# Swapping antibody residues against a DUF3791 domain-containing protein

Our target is a DUF3791 domain-containing protein from the FCB group: MTYEQLDFTTYCIGLLACRLGMNQRDVYDKLKESSILDDYIVKAYEVLHTFSSDYIADDLLGYMKEKGVIE

Our starting antibody Fv, numbered sequentially along each chain: VH: EVQLVESGGGLVQPGGSLRLSCVASGFTDDYYRMNWVRQAPGKGLEWLSYISSKEGYMYYADSVKGRFTISRDNAKNSMYLQMNSLRAEDTAVYYCVRRDYRRTGGYSPMTFQSWGQGTLVTVSS VL: DIVMTQSPLSLPVTPGEPASISCRSSQSLLLFDRTKLDWYLQKPGQSPQLLIYLGSNRASGVPDRFSGSGSGTDFTLKISRVEAEDVGVYYCMQDFGTYTFGQGTRLEIK

Here is the predicted structure of the unmutated complex.
Amino acid sequence: MTYEQLDFTTYCIGLLACRLGMNQRDVYDKLKESSILDDYIVKAYEVLHTFSSDYIADDLLGYMKEKGVIE
Amino acid sequence: EVQLVESGGGLVQPGGSLRLSCVASGFTDDYYRMNWVRQAPGKGLEWLSYISSKEGYMYYADSVKGRFTISRDNAKNSMYLQMNSLRAEDTAVYYCVRRDYRRTGGYSPMTFQSWGQGTLVTVSS
Amino acid sequence: DIVMTQSPLSLPVTPGEPASISCRSSQSLLLFDRTKLDWYLQKPGQSPQLLIYLGSNRASGVPDRFSGSGSGTDFTLKISRVEAEDVGVYYCMQDFGTYTFGQGTRLEIK
Repeated sequence: MTYEQLDFTTYCIGLLACRLGMNQRDVYDKLKESSILDDYIVKAYEVLHTFSSDYIADDLLGYMKEKGVIE
Repeated sequence: EVQLVESGGGLVQPGGSLRLSCVASGFTDDYYRMNWVRQAPGKGLEWLSYISSKEGYMYYADSVKGRFTISRDNAKNSMYLQMNSLRAEDTAVYYCVRRDYRRTGGYSPMTFQSWGQGTLVTVSS
Repeated sequence: DIVMTQSPLSLPVTPGEPASISCRSSQSLLLFDRTKLDWYLQKPGQSPQLLIYLGSNRASGVPDRFSGSGSGTDFTLKISRVEAEDVGVYYCMQDFGTYTFGQGTRLEIK
């Protein structure tokens, strides 16, 4: 994981924590449990980081619901 | 069932202004995005703008950027489109469209699932 | 800007026969394992309705004669046996950071 990927991952966790009203540790755990963190956020960094913050948040929320880690 | 009802369409002269409204009923979940999509007579669909559920992110297609302003009032379950500097090319049926991720049978698609009936805007001298 | 190109723009079909509609994007719509491409049907006098999401998944209530396929930049919507109720305009739409519809394909019964 590069510095840029780590920074982006931290940024995504912050976006989701705000949207979900959850602390960042719980968001991290759910993203890790679903493999969205390692297989999507990190690996798709080169494209995903170019999208608006609102698009990223909505996309990740939808993916977390698909994976069943949020209601 | 989610229902979307557009209003505010009508006849307006070029250079004029018009404000469209969209009222949602059914539920008030904060995790959905509201959109405007238009369809000129005999033409295809054109996405125009969306506003995020948690504001205040607003995005516009290039064709309307700087002339149209989207807004929402979550307390009234309402969304608005302020249209300024109208042109003949803006003549269309305007749809209010909700993008949501209601879970049904395991998948929760982030798609344009809920559409209003549309409101007609005619820009003519 | 992502350009979405549909073909054909007009598709007359005999009832009971298959139909195929093509959609091409100016750049890949594949983000990891997700194909950011949806299909909509607008029946005469109605608002559009979702048919297919994420390239190949049928929306709730959509008959199994409808199928979506393709990846990258080339996508196909197929109807295995066209019925009279399938008449309307079919749109592909990209969902890759923004939203863009194709020009539409008008399916008609001949």

Every structure here, and every gain, loss or tie, is a computational estimate rather than a measurement.

## Heavy serine 52 to valine, light glycine 97 to serine

Heavy Ser52 grazes target Asp54, while light Gly97 hydrogen-bonds through its backbone to target Tyr55. Built from the starting sequence, this design is predicted to be the weaker binder. It has no reliable pose, but perhaps a side chain at light 97 disturbs that backbone bond.

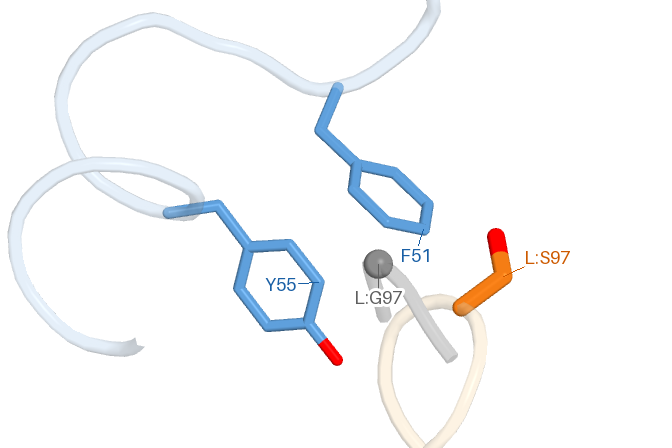
Light glycine 97 to serine near target Phe51 and Tyr55, with the old residue gray, the new orange and the target blue. These views use one predicted model apiece and draw its polar contacts as dashes; some don't hold up in repeat predictions, and the text doesn't count them.

## Heavy tyrosine 107 to serine, light phenylalanine 96 to isoleucine

Heavy Tyr107 rests against target Glu66, and light Phe96 against target Val47 and Phe51. Modelling suggests poorer binding. The pose is uncertain, though losing two aromatic rings plausibly costs packing surface.

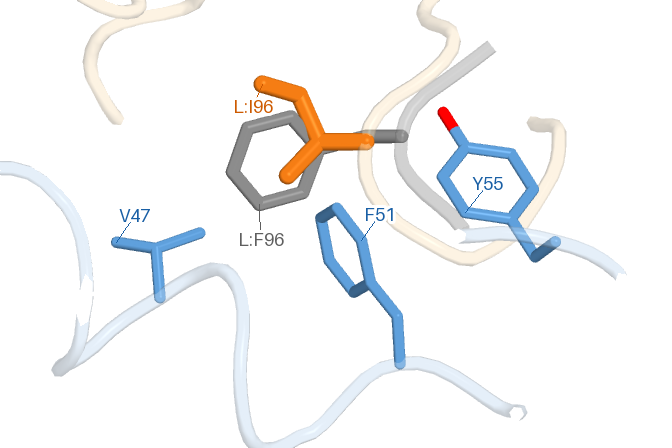
Light phenylalanine 96 to isoleucine, with target Val47, Phe51 and Tyr55.

## Heavy lysine 54 to isoleucine, heavy tyrosine 57 to phenylalanine, light threonine 98 to proline

Heavy Lys54 has no steady contact, heavy Tyr57 lies against target Asp54, and light Thr98 brushes target Tyr55. The predicted call is a loss. No dependable pose emerges; proline might distort the loop carrying light Gly97.

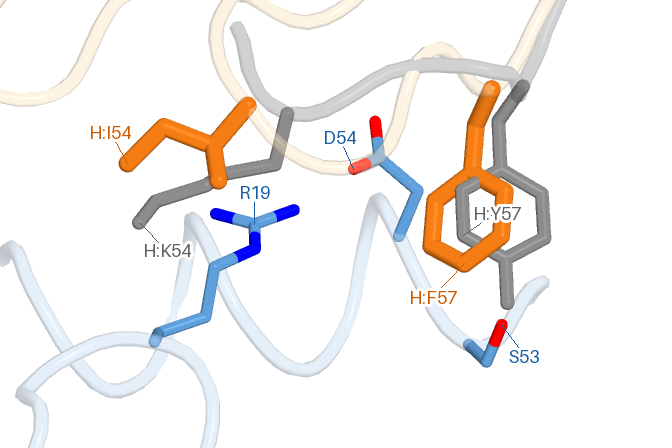
Heavy tyrosine 57 to phenylalanine and lysine 54 to isoleucine, overlaid on the parent pose near target Arg19, Ser53 and Asp54.

## Heavy tyrosine 101 to tryptophan, light phenylalanine 32 to threonine, light threonine 98 to asparagine

Heavy Tyr101 contacts target Lys65, light Phe32 covers target Asp39 and Tyr40, and light Thr98 skims target Tyr55. This design is predicted to be a far stronger binder, and becomes the parent sequence.

Heavy Trp101 and light Asn98 keep their predecessors' contacts, while heavy Tyr57 stops packing against target Asp54. Light Thr32 now meets target Tyr40, Lys43 and Ala44. A smaller residue may sit better against that helix, and tryptophan offers the lysine a broader ring, but we cannot separate the three swaps.

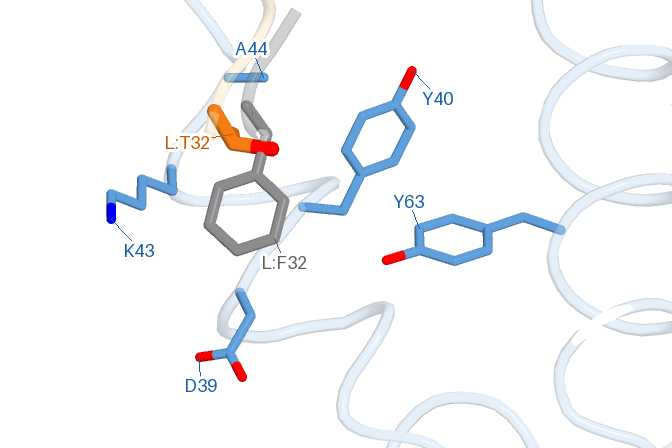
Light phenylalanine 32 to threonine, with target Asp39, Tyr40, Lys43 and Ala44.

## Light arginine 34 to tyrosine, phenylalanine 96 to lysine, asparagine 98 to aspartate

Light Arg34 lies against target Tyr40 and Tyr63 and salt-bridges target Glu66. Light Phe96 covers target Val47 and Phe51; light Asn98 grazes target Tyr55. The calculation suggests much poorer binding. The pose is unresolved, but removing a salt bridge and putting charge on a hydrophobic patch could both hurt.

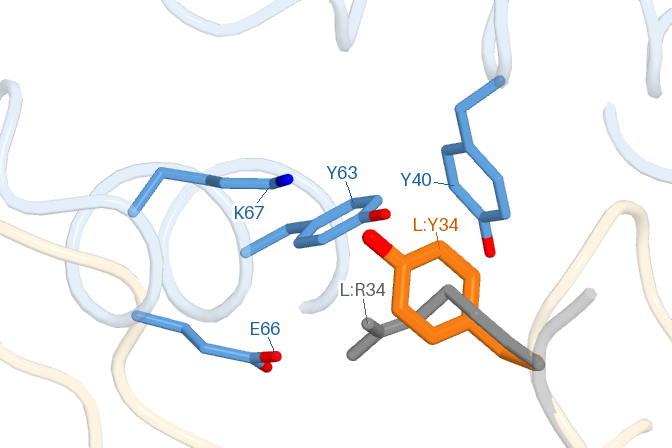
Light arginine 34 to tyrosine, overlaid on the parent pose near target Tyr40, Tyr63 and Glu66.

## Heavy glutamate 55 to leucine, light leucine 31 to proline, light tyrosine 99 to serine

Heavy Glu55 has no lasting contact. Light Leu31 nestles among target Tyr40, Ala44, Val47 and Leu48, and light Tyr99 leans on target Tyr55. The computed verdict is a large loss. We get no trustworthy pose; both light swaps probably sacrifice packing.

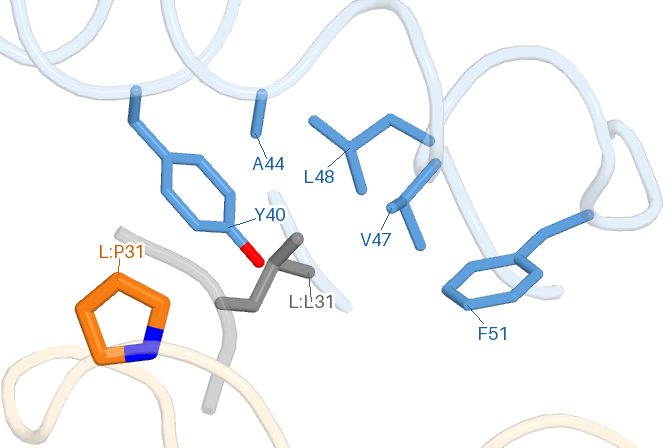
Light leucine 31 to proline, overlaid on the parent pose near target Tyr40, Ala44, Val47 and Leu48.

## Heavy tryptophan 101 to tyrosine, light leucine 31 to glutamate

Heavy Trp101 rests on target Lys65, and light Leu31 fills the hydrophobic patch around target Val47. Against the parent sequence, this design is predicted to be far weaker, with no settled pose. Burying a carboxylate is probably costly, so we cannot read this as a test of tryptophan alone.

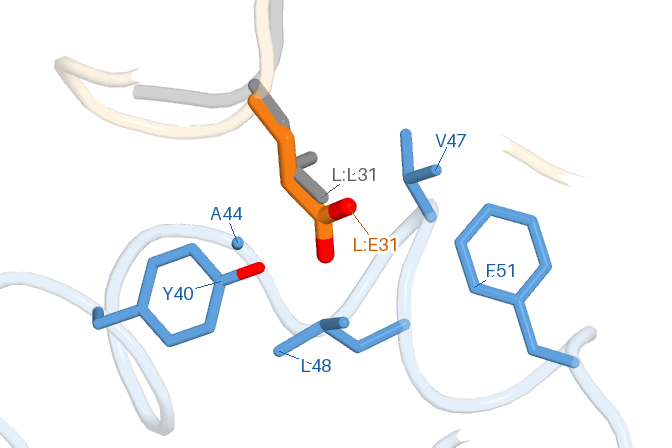
Light leucine 31 to glutamate, overlaid on the parent pose near target Ala44, Val47 and Leu48.

## Light arginine 34 to lysine, glycine 97 to serine

Light Arg34 pairs with target Glu66, and the light Gly97 backbone bonds to target Tyr55. Modelling points to much poorer binding, without a clear pose. Lysine keeps the charge but lacks arginine's flat guanidinium group, which may suit the neighboring target tyrosines. The serine could equally be responsible.

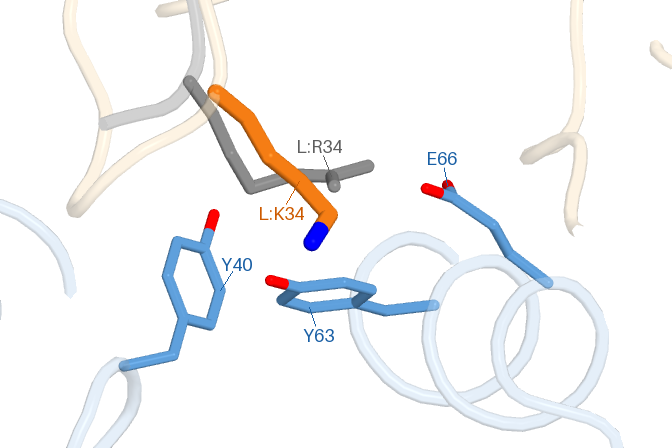
Light arginine 34 to lysine, overlaid on the parent pose near target Tyr40, Tyr63 and Glu66.

## Heavy tyrosine 50 to phenylalanine, heavy tyrosine 107 to leucine, light glycine 97 to serine

Heavy Tyr50 brushes target Ser52 and Asp54, heavy Tyr107 spans target Lys65 and Glu66, and light Gly97 bonds to target Tyr55. The predicted call is a large loss. With no firm pose, the recurring serine is a suspect, as are the missing hydroxyl and ring.

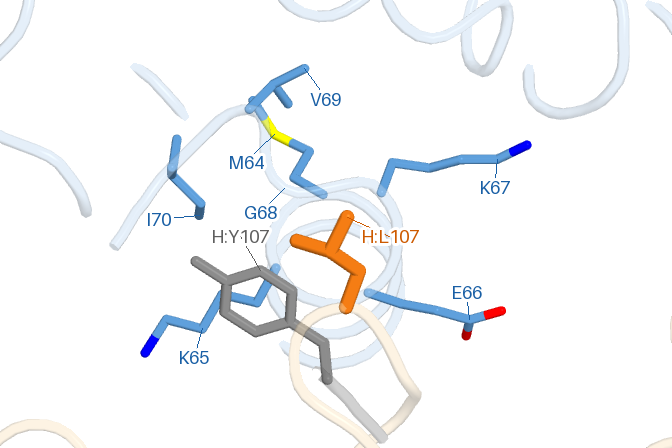
Heavy tyrosine 107 to leucine, overlaid on the parent pose near target Lys65 and Glu66.

## Heavy tyrosine 32 to histidine, light leucine 31 to aspartate

Heavy Tyr32 makes no consistent contact, whereas light Leu31 sits against target Tyr40, Ala44, Val47 and Leu48. This design is expected to be a much weaker binder. Its placement is uncertain, but a short, charged side chain seems ill suited to that greasy patch.

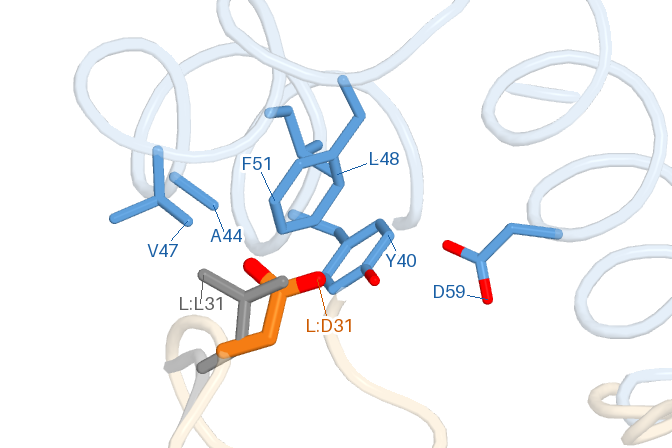
Light leucine 31 to aspartate, overlaid on the parent pose near target Tyr40, Val47 and Leu48.

## Heavy arginine 33 to lysine, lysine 54 to tyrosine

Heavy Arg33 packs against target Asp54 and Asp58, hydrogen-bonding to the first's backbone and salt-bridging the second. Heavy Lys54 has no steady partner. The calculation suggests better binding, so this becomes the parent sequence.

Heavy Lys33 keeps the salt bridge but lets go of target Asp54, and heavy Tyr54 finds no steady partner either. These contacts do not explain the gain.

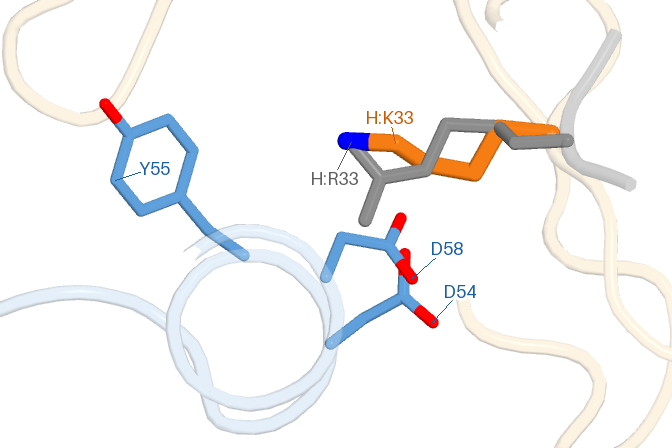
Heavy arginine 33 to lysine, with target Asp54, Tyr55 and Asp58.

## Heavy serine 52 to threonine, glutamine 113 to glutamate

Heavy Ser52 only grazes target Asp54, and heavy Gln113 has no stable contact. The computed verdict is a gain, and we carry both swaps forward.

Heavy Thr52 now packs against target Asp54, while heavy Glu113 remains unengaged. Heavy Tyr59 gains a hydrogen bond to that aspartate, heavy Tyr31 gains one to target Arg19, and heavy Trp101 reaches target Leu61. Heavy Lys33 loses its packing on target Asp58. Threonine may help by adding a methyl while retaining the hydroxyl that valine lacked, though neither swap is tested alone.

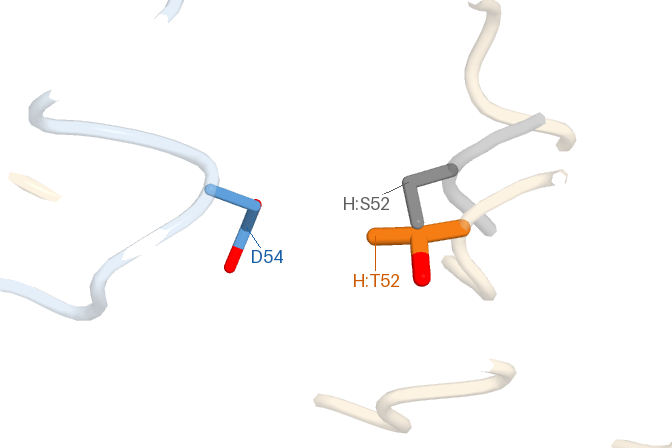
Heavy serine 52 to threonine, with target Asp54.

## Heavy tyrosines 50 and 57 to phenylalanine

Heavy Tyr50 now packs against and hydrogen-bonds to target Asp54; heavy Tyr57 skims target Ser53 and Asp54. This design is predicted to be far weaker than the parent sequence. No reliable pose results, but only two hydroxyls are gone, making the bond from heavy Tyr50 the likeliest casualty.

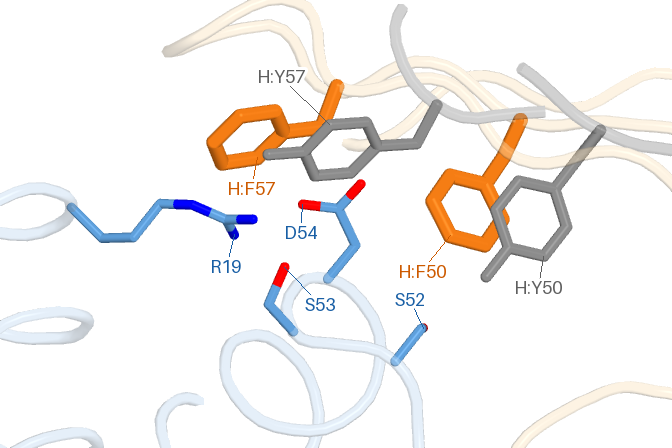
Heavy tyrosines 50 and 57 to phenylalanine, with target Ser52, Ser53 and Asp54.

## Light leucine 31 to phenylalanine, leucine 54 to tryptophan, asparagine 98 to tyrosine

Light Leu31 occupies the patch around target Val47, light Leu54 brushes target Glu66, and light Asn98 brushes target Tyr55. Modelling suggests much poorer binding. The pose is undetermined; three bulkier side chains may crowd the interface.

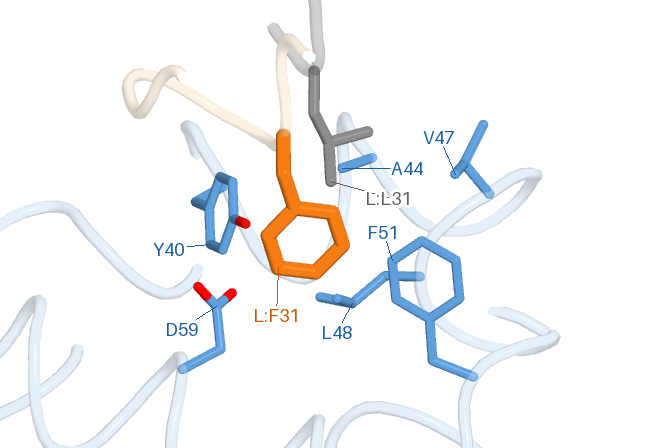
Light leucine 31 to phenylalanine, overlaid on the parent pose near target Tyr40, Val47 and Leu48.

## Heavy tyrosine 31 to phenylalanine, lysine 33 to arginine, tyrosine 107 to phenylalanine

Heavy Tyr31 packs against and hydrogen-bonds to target Arg19. Heavy Lys33 now salt-bridges target Asp54 and Asp58, and heavy Tyr107 spans target Lys65 and Glu66. The predicted call is essentially no change, so the parent sequence stays.

Heavy Phe107 keeps both contacts, suggesting that the ring suffices. Heavy Phe31 disengages, heavy Tyr59 loses target Asp54, and heavy Arg33 bridges only target Asp58 while approaching the like-charged target Arg19. The contacts leave unexplained why this costs so little.

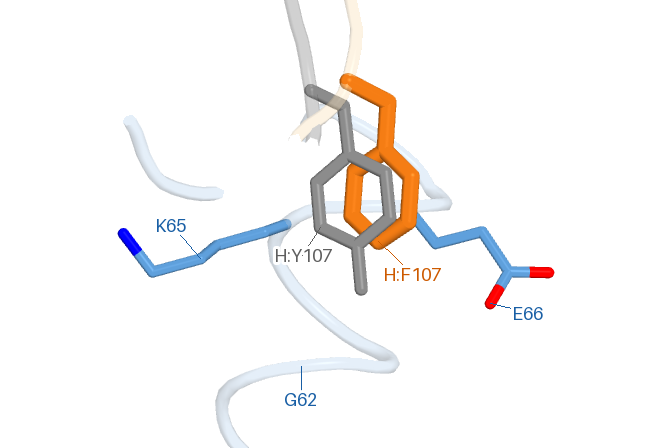
Heavy tyrosine 107 to phenylalanine, with target Gly62, Lys65 and Glu66.

## Light arginine 34 and glycine 97 to methionine

Light Arg34 engages target Tyr40, Tyr63 and Glu66, and light Gly97 bonds to target Tyr55. This design is expected to bind far more weakly, and has no dependable pose. Methionine cannot form the salt bridge, and may be too bulky to replace glycine.

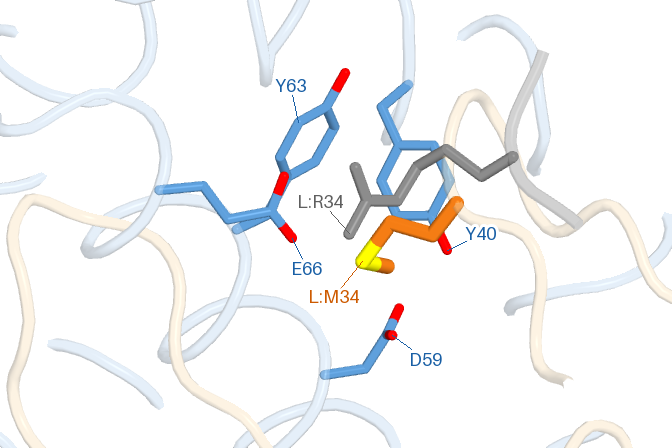
Light arginine 34 to methionine, overlaid on the parent pose near target Tyr40, Tyr63 and Glu66.

## Heavy tyrosine 57 to phenylalanine, light phenylalanine 96 to leucine

Heavy Tyr57 grazes target Ser53 and Asp54, while light Phe96 covers target Val47 and Phe51. The calculation suggests poorer binding. Heavy Phe57 brushes only the serine, and light Leu96 reaches only the phenylalanine. Leucine is probably too small to span the patch, although the lost hydroxyl may contribute.

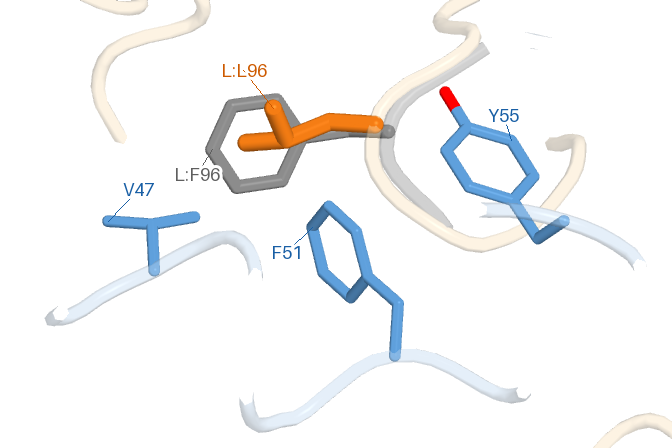
Light phenylalanine 96 to leucine, with target Val47, Phe51 and Tyr55.

## Light leucine 31 to isoleucine, glycine 97 to alanine

Light Leu31 contacts target Tyr40, Ala44, Val47 and Leu48, and light Gly97 bonds to target Tyr55. The computed verdict is a large loss, with no clear pose. Both swaps are conservative, so at least one position seems very sensitive to shape.

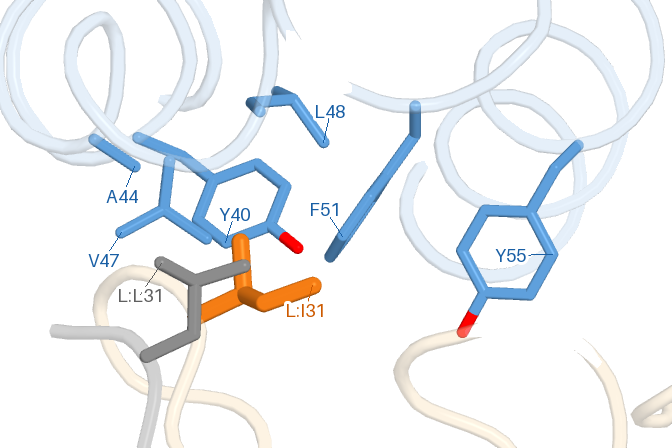
Light leucine 31 to isoleucine, overlaid on the parent pose near target Tyr40, Ala44, Val47 and Leu48.

## What this target wants

Our best design carries heavy Lys33, Thr52, Tyr54, Trp101 and Glu113, with light Thr32 and Asn98. It has a confidently modelled interface and is predicted to bind far better than the start.

Its sequence: VH: EVQLVESGGGLVQPGGSLRLSCVASGFTDDYYKMNWVRQAPGKGLEWLSYITSYEGYMYYADSVKGRFTISRDNAKNSMYLQMNSLRAEDTAVYYCVRRDWRRTGGYSPMTFESWGQGTLVTVSS VL: DIVMTQSPLSLPVTPGEPASISCRSSQSLLLTDRTKLDWYLQKPGQSPQLLIYLGSNRASGVPDRFSGSGSGTDFTLKISRVEAEDVGVYYCMQDFGNYTFGQGTRLEIK

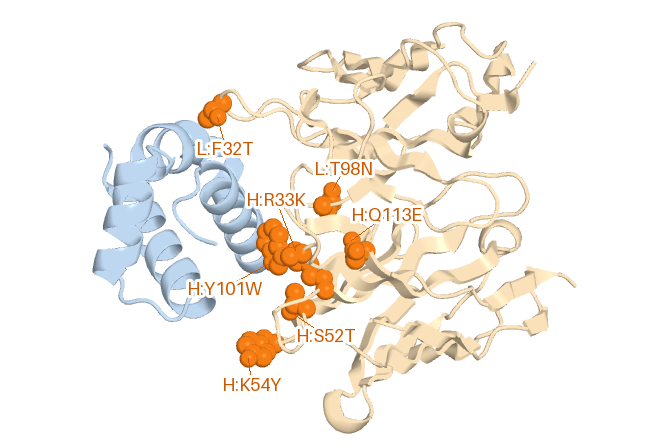
The final complex, with the target pale blue, the antibody pale orange and the changed side chains as orange spheres.

On the light chain, the predictions favor leucine at 31 and phenylalanine at 96 for the hydrophobic patch around target Val47, with a small threonine at 32. They favor glycine at 97, which joins light Asp95 in hydrogen-bonding to target Tyr55. Light Arg34 and Lys36 supply positive charges for target Glu66 and Asp59.

On the heavy chain, they favor a positive residue at 33 facing target Asp58, and hydroxyl-bearing Tyr50, Thr52 and Tyr59 around target Asp54. Aromatic rings at heavy 101 and 107 cover the helix around target Lys65, with heavy Met110 packing on target Asp58.

Since swaps always come in groups, individual preferences remain inferences. Still, the predictions argue against charge on the hydrophobic patch, against removing the heavy Tyr50 hydroxyl, and against even conservative replacements of light Leu31, Arg34, Phe96 or Gly97.